Client: The target is a 2Fe-2S ferredoxin-type domain-containing protein from Vibrio: MTVELVVNNKTNMVTKGESISDKAHSIEGAEFSCLKGKCGRCLVEVINGELGHLSNSELEFLKLMGLATDGKYRLLCQGIAKSNAVVRKF

The starting nanobody, numbered sequentially along its chain, is: QVQLVESGGGLVQPGGRLRLSCAASGFVSSILLIQWYRQSPGTERELVAAIYLIVDKTDYGDSVKGRFTISRDNAKTTVYLEMNSLKPEDTATYYCSAMDRRRFYWGRGTQVTVSS

Predicted structure:
Amino acid sequence: MTVELVVNNKTNMVTKGESISDKAHSIEGAEFSCLKGKCGRCLVEVINGELGHLSNSELEFLKLMGLATDGKYRLLCQGIAKSNAVVRKF
Amino acid sequence: QVQLVESGGGLVQPGGRLRLSCAASGFVSSILLIQWYRQSPGTERELVAAIYLIVDKTDYGDSVKGRFTISRDNAKTTVYLEMNSLKPEDTATYYCSAMDRRRFYWGRGTQVTVSS
């Protein structure tokens, strides 16, 4: 089963439950580098939907940036494709 | 908007030292994070060092920890990367990046070549 991940109006189809980092090379609209939740290149604002639990490295990054840790901002590489989501590149 | 210009790259022997500068201009007061990245041909950009301006904290990539130091002047207009004990694997184009609440900004890069 697939879900839609929309990044800056570019639709990507991913398998439900799949780690987004596993598909990073094919996700259009996003940039990735470390894939470990440390560098911030994949930082997005969540417009609709959710991307699962925030990882410990992701939480640390968001705190260091002074950004909300309630799921409003995510490091996309740390996300899980649970349902349709719409995000905007930071 | 913010513009970033890197300088200070060059050719250096193994074990050598270089200091890179990143000059920022424009609306620099809104910047939250400044980073140095590097990229070798055929690879993706690698995070080298970061300075988080809200909490005044630094962080480094594992491969450069203990050898490189990121710093800034008090006016926040120039960020430095001091590189010590340089190795051939440090050869790359080095990019300065800045992030405010809306976007990342990128410099054009400066080349560092470590060769005997």

Consultant: All structures and binding effects discussed here are computed, not measured.

Client: What does L33→I + R101→H do? In CDR1, L33 rests against target F61 and M65, while R101 in CDR3 grazes target L67 and F90.

Consultant: The pair is predicted to bind worse, so the parent sequence stays. No reliable binding arrangement emerges. Isoleucine branches closer to the backbone and may fit that hydrophobic patch less well, but either mutation could be responsible.

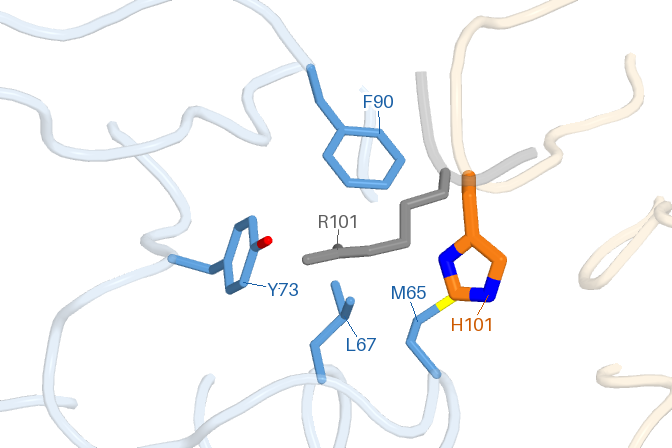
R101→H near target M65, L67, Y73 and F90, with the old side chain gray, the new one orange and target residues blue. The close-ups each come from a single predicted structure, whose polar contacts are dashed; the discussion ignores those that don't recur across predictions.

Client: And V55→Y + R102→D? V55 in CDR2 contacts target L64, and R102 in CDR3 brushes target F90.

Consultant: These are expected to hurt and are dropped. The complex is too uncertain to show whether the added bulk or the reversed charge matters more.

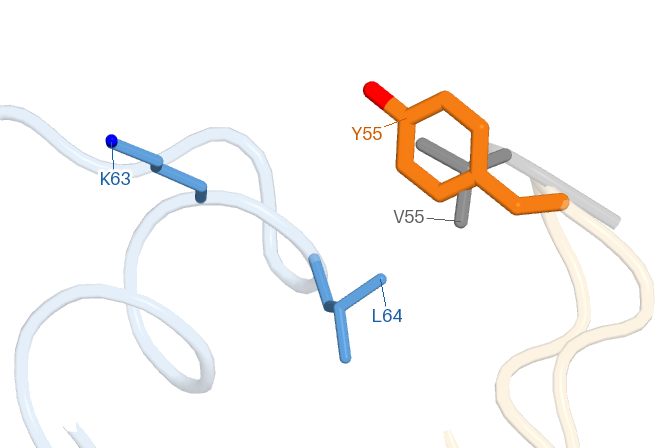
V55→Y beside target K63 and L64.

Client: What about I54→R + F104→W? I54 in CDR2 has no steady partner, and F104 in CDR3 lies against target G40 and R41.

Consultant: This design is predicted to bind far better and becomes the parent sequence. R54 hydrogen-bonds to the backbone of target K63 and contacts G66, while W104 keeps the old ring's partners. Binder K57 replaces V55 against target L64. Arginine plausibly reaches carbonyls near the helix end, and tryptophan offers a broader face, though this round cannot divide the credit.

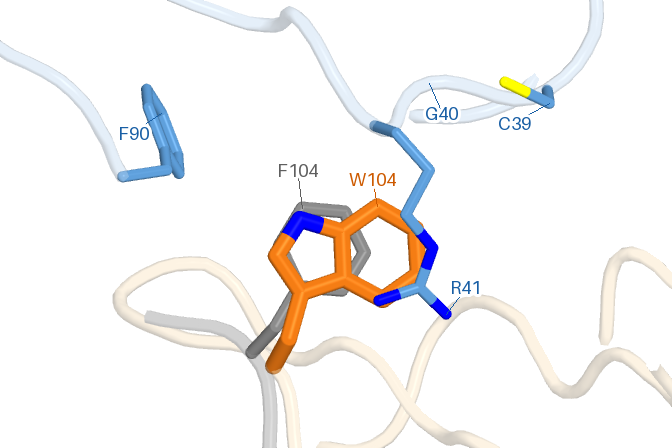
F104→W with target C39, G40, R41 and F90.

Client: How does Y52→H + D59→E fare in CDR2? Y52 hydrogen-bonds to the backbone of target K38 and covers F61, L64 and M65. D59 only skims target K38.

Consultant: Predicted binding is about unchanged, and neither is kept. H52 retains target F61 and L64 but loses M65 and the hydrogen bond, while the longer E59 forms a salt bridge with target K38. Other contacts come and go, so gains and losses may cancel.

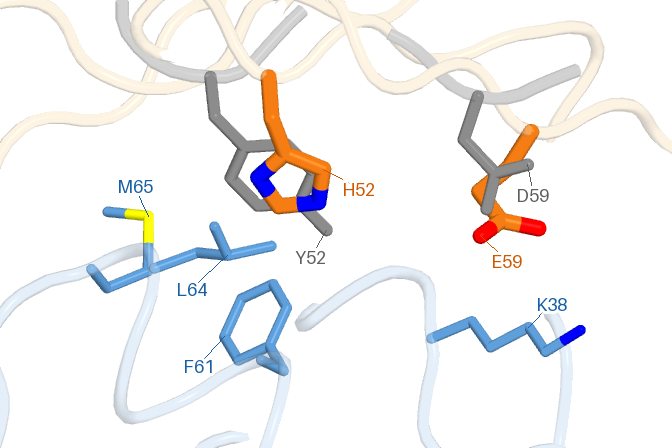
Y52→H + D59→E with target K38, F61, L64 and M65.

Client: What happens with R102→A? R102 now sits near a like charge, target R88.

Consultant: It is expected to reduce affinity and is set aside. A102 makes only glancing contact with target F90. Removing a repulsion would ordinarily be favorable, so the contacts don't explain this.

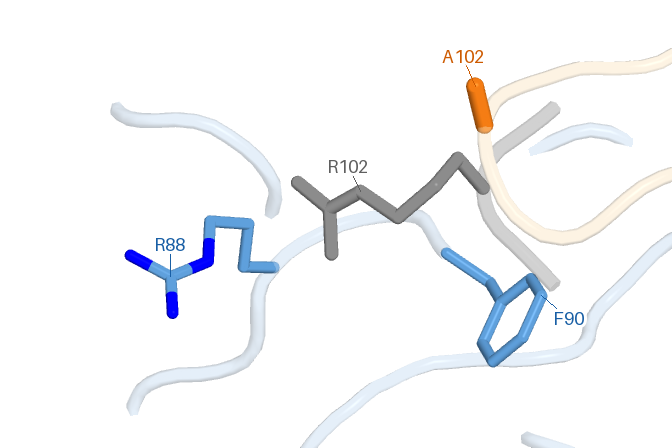
R102→A near target R88 and F90.

Client: And Y52→Q + R101→F? Y52 spans target K38, F61, L64 and M65, and R101 hydrogen-bonds to the backbone of target G66.

Consultant: The prediction is much worse binding, with no dependable placement of the nanobody. Glutamine removes a ring from a hydrophobic patch, and phenylalanine's side chain cannot hydrogen-bond. Either could contribute, and both are dropped.

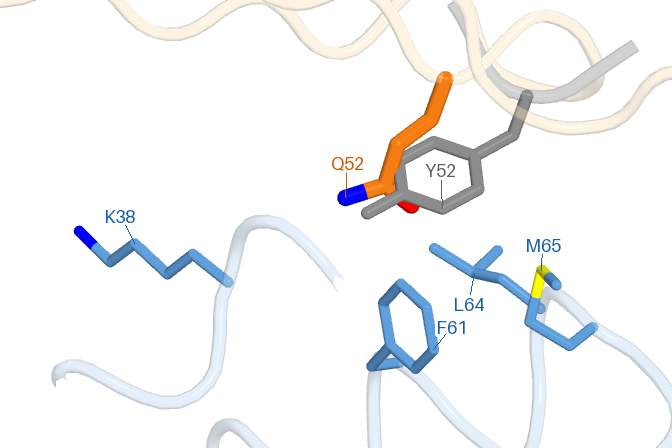
Y52→Q with target K38, F61, L64 and M65.

Client: What of L32→T + D59→F? L32 in CDR1 leans on target M65, and D59 is just within reach of target K38.

Consultant: Together they are expected to hurt greatly, so the parent sequence stands. T32 still meets target M65, and F59 contacts target C34 and K38. However, binder R54 loses its hydrogen bond, and V55 replaces K57 against target L64. CDR2 may sit less favorably, through either mutation.

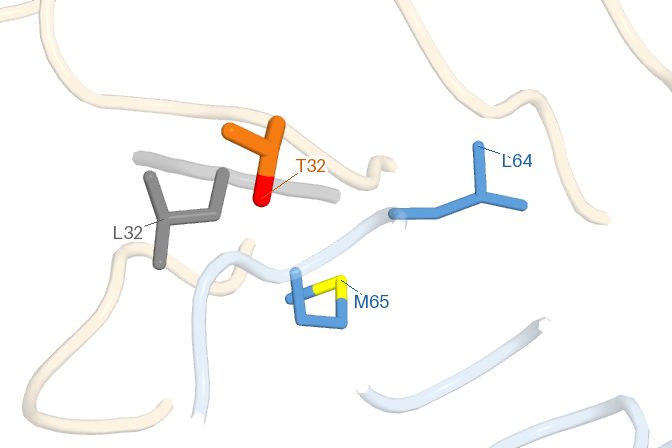
L32→T beside target L64 and M65.

Client: Suppose only that leucine against target M65 changes, with L32→S?

Consultant: Serine is predicted to bind worse and is not kept. It scarcely reaches target M65, and binder R54 again loses its bond to target K63. A sizeable hydrophobic side chain probably suits the methionine better than a small polar one.

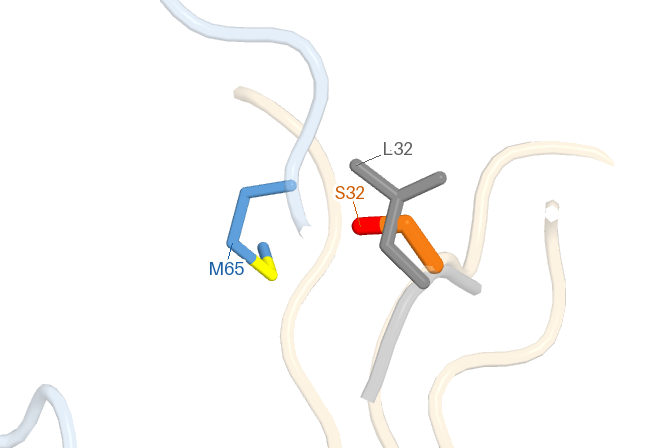
L32→S beside target M65.

Client: How about Y52→S + K57→Y? Y52 touches target K38, F61, L64 and M65. K57, also in CDR2, forms a salt bridge with target E60 and lies along L64.

Consultant: A large drop in affinity is expected, and both are discarded. No trustworthy complex is obtained. Giving up both a ring and a charge pair against the same target helix is a plausible cause.

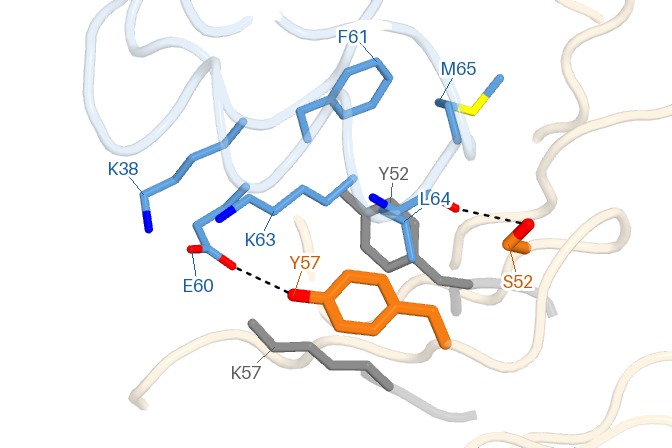
Y52→S + K57→Y with target K38, E60, F61, K63, L64 and M65.

Client: What does R54→W do? R54 bonds to the backbone of target K63 and contacts G66.

Consultant: It is predicted to bind far worse, so arginine stays. W54 rests on target M65 and G66 but makes no hydrogen bond. This site seems to need a long, flexible donor, and bulk is no substitute.

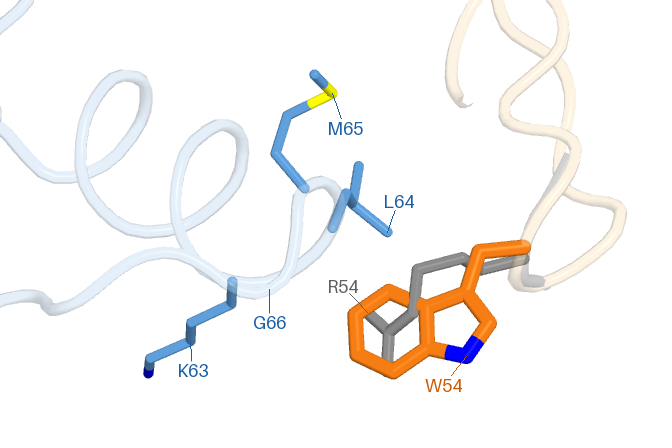
R54→W with target K63, L64, M65 and G66.

Client: And D59→Y + M99→Y? D59 grazes target K38, while M99 in CDR3 nestles against target L43, M65 and F90.

Consultant: This combination is expected to reduce affinity and is dropped. Y59 contacts target K38, and Y99 keeps target L43 and M65 but loses F90. A hydroxyl may be awkward in that hydrophobic patch, though both designs with a ring at binder position 59 also fare poorly.

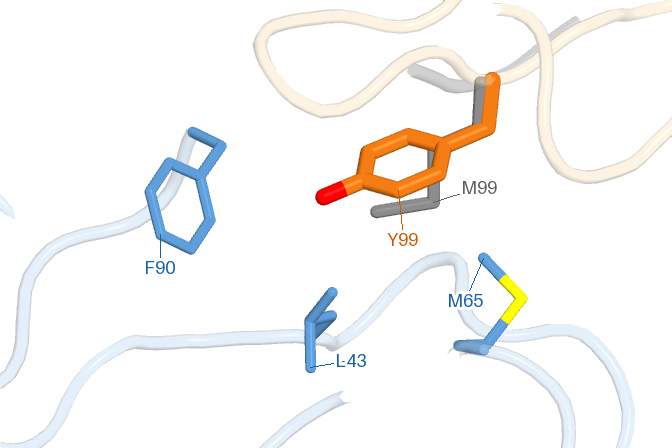
M99→Y with target L43, M65 and F90.

Client: What about M99→F + W104→F? M99 meets target L43, M65 and F90, and W104 covers target G40 and R41.

Consultant: Much worse binding is predicted, and the parent sequence holds. F99 keeps methionine's partners, but F104 hardly reaches its own. Amid other shifts, binder R54 and S97 lose hydrogen bonds to target K63 and R41. The smaller ring at 104 may let the nanobody settle differently.

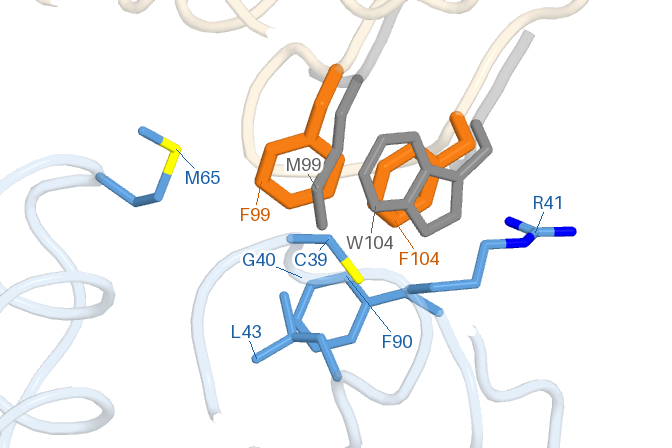
M99→F + W104→F with target C39, G40, R41, L43, M65 and F90.

Client: And M99→F alone, at that same patch of target L43, M65 and F90?

Consultant: It is expected to enhance affinity and joins the parent sequence. F99 holds the same partners, and binder R101 gains contact with target L67. A rigid, nonpolar ring probably fills the patch better. This also points to W104→F as the liability in the previous round.

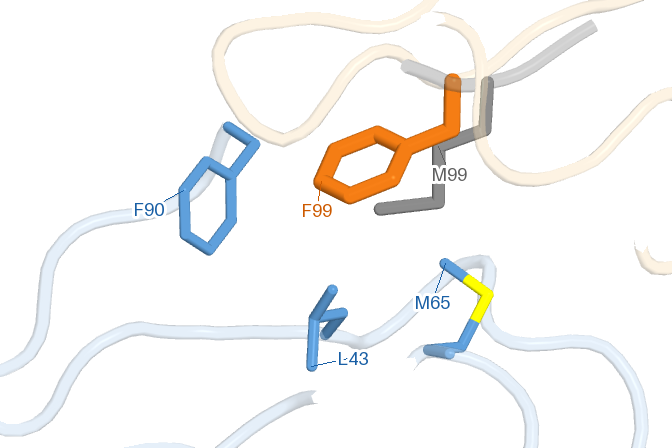
M99→F with target L43, M65 and F90.

Client: How does Y52→F + W104→F fare? Y52 now sits on target F61, L64 and M65 without its hydrogen bond, and W104 touches target G40, R41 and F90.

Consultant: The pair is predicted to bind worse and is not adopted. F52 keeps tyrosine's contacts, while F104 loses target G40. Binder S97 loses its bond to target R41, and binder K65 approaches the like-charged target K38. Shrinking the ring at 104 is again the likelier cause.

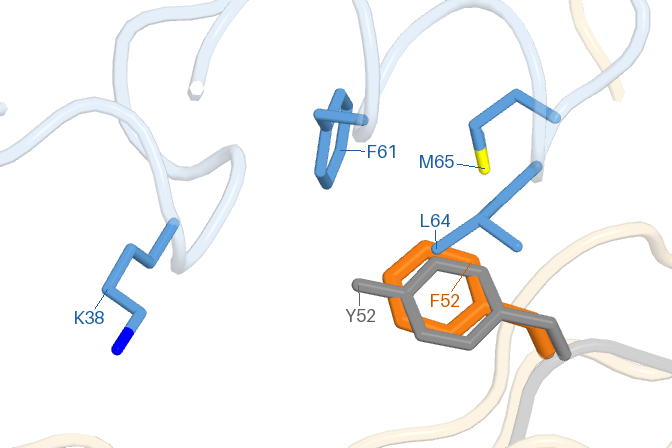
Y52→F with target K38, F61, L64 and M65.

Client: What about Y52→F + R102→A? Y52 lies over target F61, L64 and M65, and R102 brushes target F90.

Consultant: These are expected to help, and both enter the parent sequence. Their contacts are essentially unchanged and offer no clear explanation. Shedding an unpaired hydroxyl may suit the hydrophobic patch. Still, R102→A alone was unfavorable in an earlier parent sequence, so neither mutation can claim the gain.

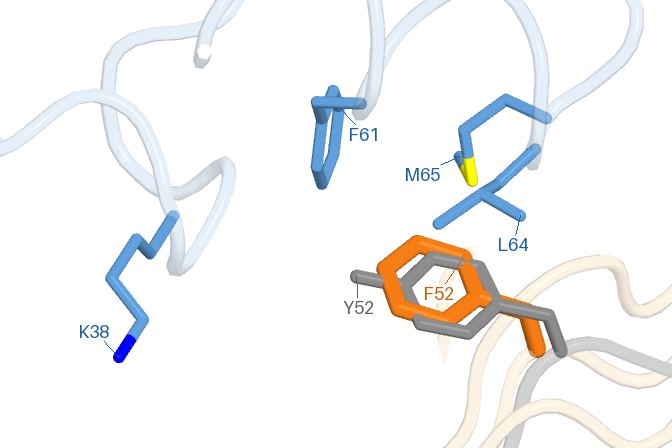
Y52→F amid target K38, F61, L64 and M65.

Client: And K57→L + A102→G? K57 pairs with target E60 and contacts L64, while A102 skims target F90.

Consultant: They are expected to reduce affinity sharply, and neither is kept. L57 retains target L64 without the salt bridge, and G102 still skims target F90. Binder R54 loses target K63 and G66, and binder R101 loses target L67. Glycine may loosen CDR3, compounding the lost charge pair.

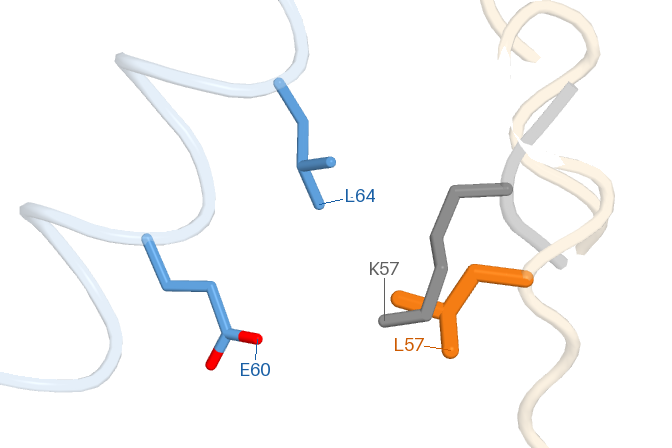
K57→L beside target E60 and L64.

Client: What happens with V55→G + R101→L? V55 lightly touches target L64, and R101 rests on target L67.

Consultant: Predicted binding is worse, so both are dropped. G55 has no steady partner, and L101 contacts target M65 and L67. Meanwhile binder R54 loses target K63 and G66, and W104 loses target F90. A more flexible CDR2 might unseat R54, but the two effects are not separated.

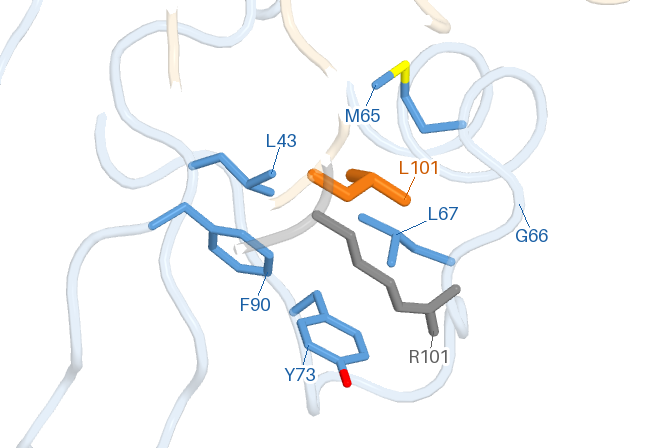
R101→L with target L43, M65, G66, L67, Y73 and F90.

Client: What about K57→L by itself, where lysine meets target E60 and L64?

Consultant: It is expected to hurt, and lysine stays. Leucine preserves the contact with target L64, so the missing salt bridge is the likely cost. The predicted loss is smaller than with A102→G included, suggesting that glycine adds its own penalty.

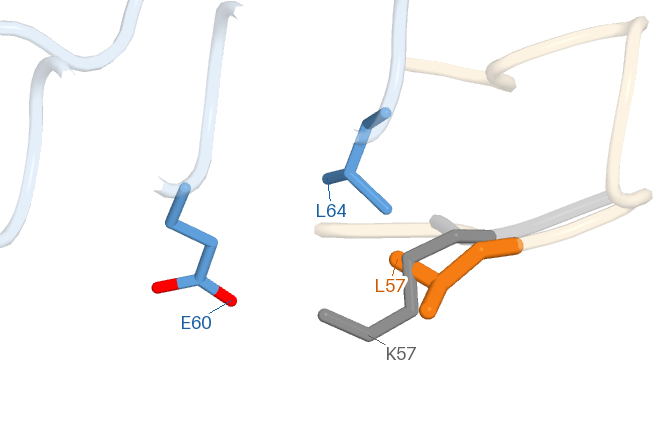
K57→L with target E60 and L64.

Client: Which design comes out best overall?

Consultant: The one carrying Y52→F + I54→R + M99→F + R102→A + F104→W. It is predicted to bind far better than the start, with a confidently modelled interface.

Its sequence is: QVQLVESGGGLVQPGGRLRLSCAASGFVSSILLIQWYRQSPGTERELVAAIFLRVDKTDYGDSVKGRFTISRDNAKTTVYLEMNSLKPEDTATYYCSAFDRARWYWGRGTQVTVSS

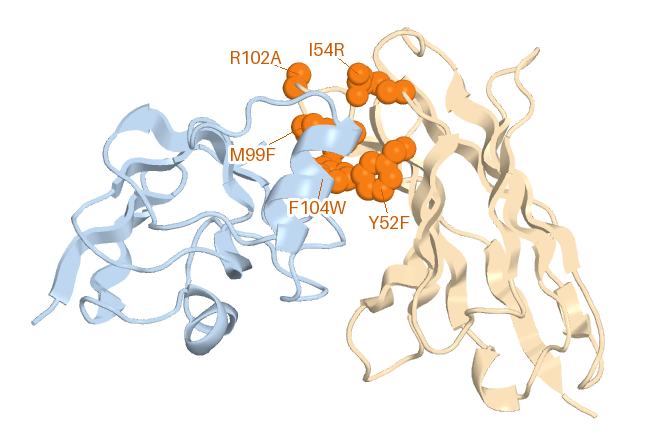
The whole final complex, with the target pale blue, the binder pale orange and side chains that differ from the start as orange spheres.

Client: So what does this target want from a binder?

Consultant: The predictions favor hydrophobic cover over target F61, L64 and M65, supplied by binder L32, L33 and a ring at 52. They also favor phenylalanine at binder 99 against target L43, M65 and F90, and tryptophan at 104 over target G40, R41 and F90.

Around that core, they favor long, positively charged side chains: binder R54 bonding to the backbone of target K63 and L64, and binder K57 pairing with target E60. Binder R101 rests on target L67, though it is never changed alone. Binder Q35, Y37, L47, S97 and W106 engage target C39 and R41, but no round tests them.

The predictions argue against serine at binder 32, tryptophan at 54, leucine at 57 and a smaller ring at 104. With less certainty, since these come only in pairs, they also disfavor losing the ring at 52, adding one at 59, and placing glycine at 55 or 102.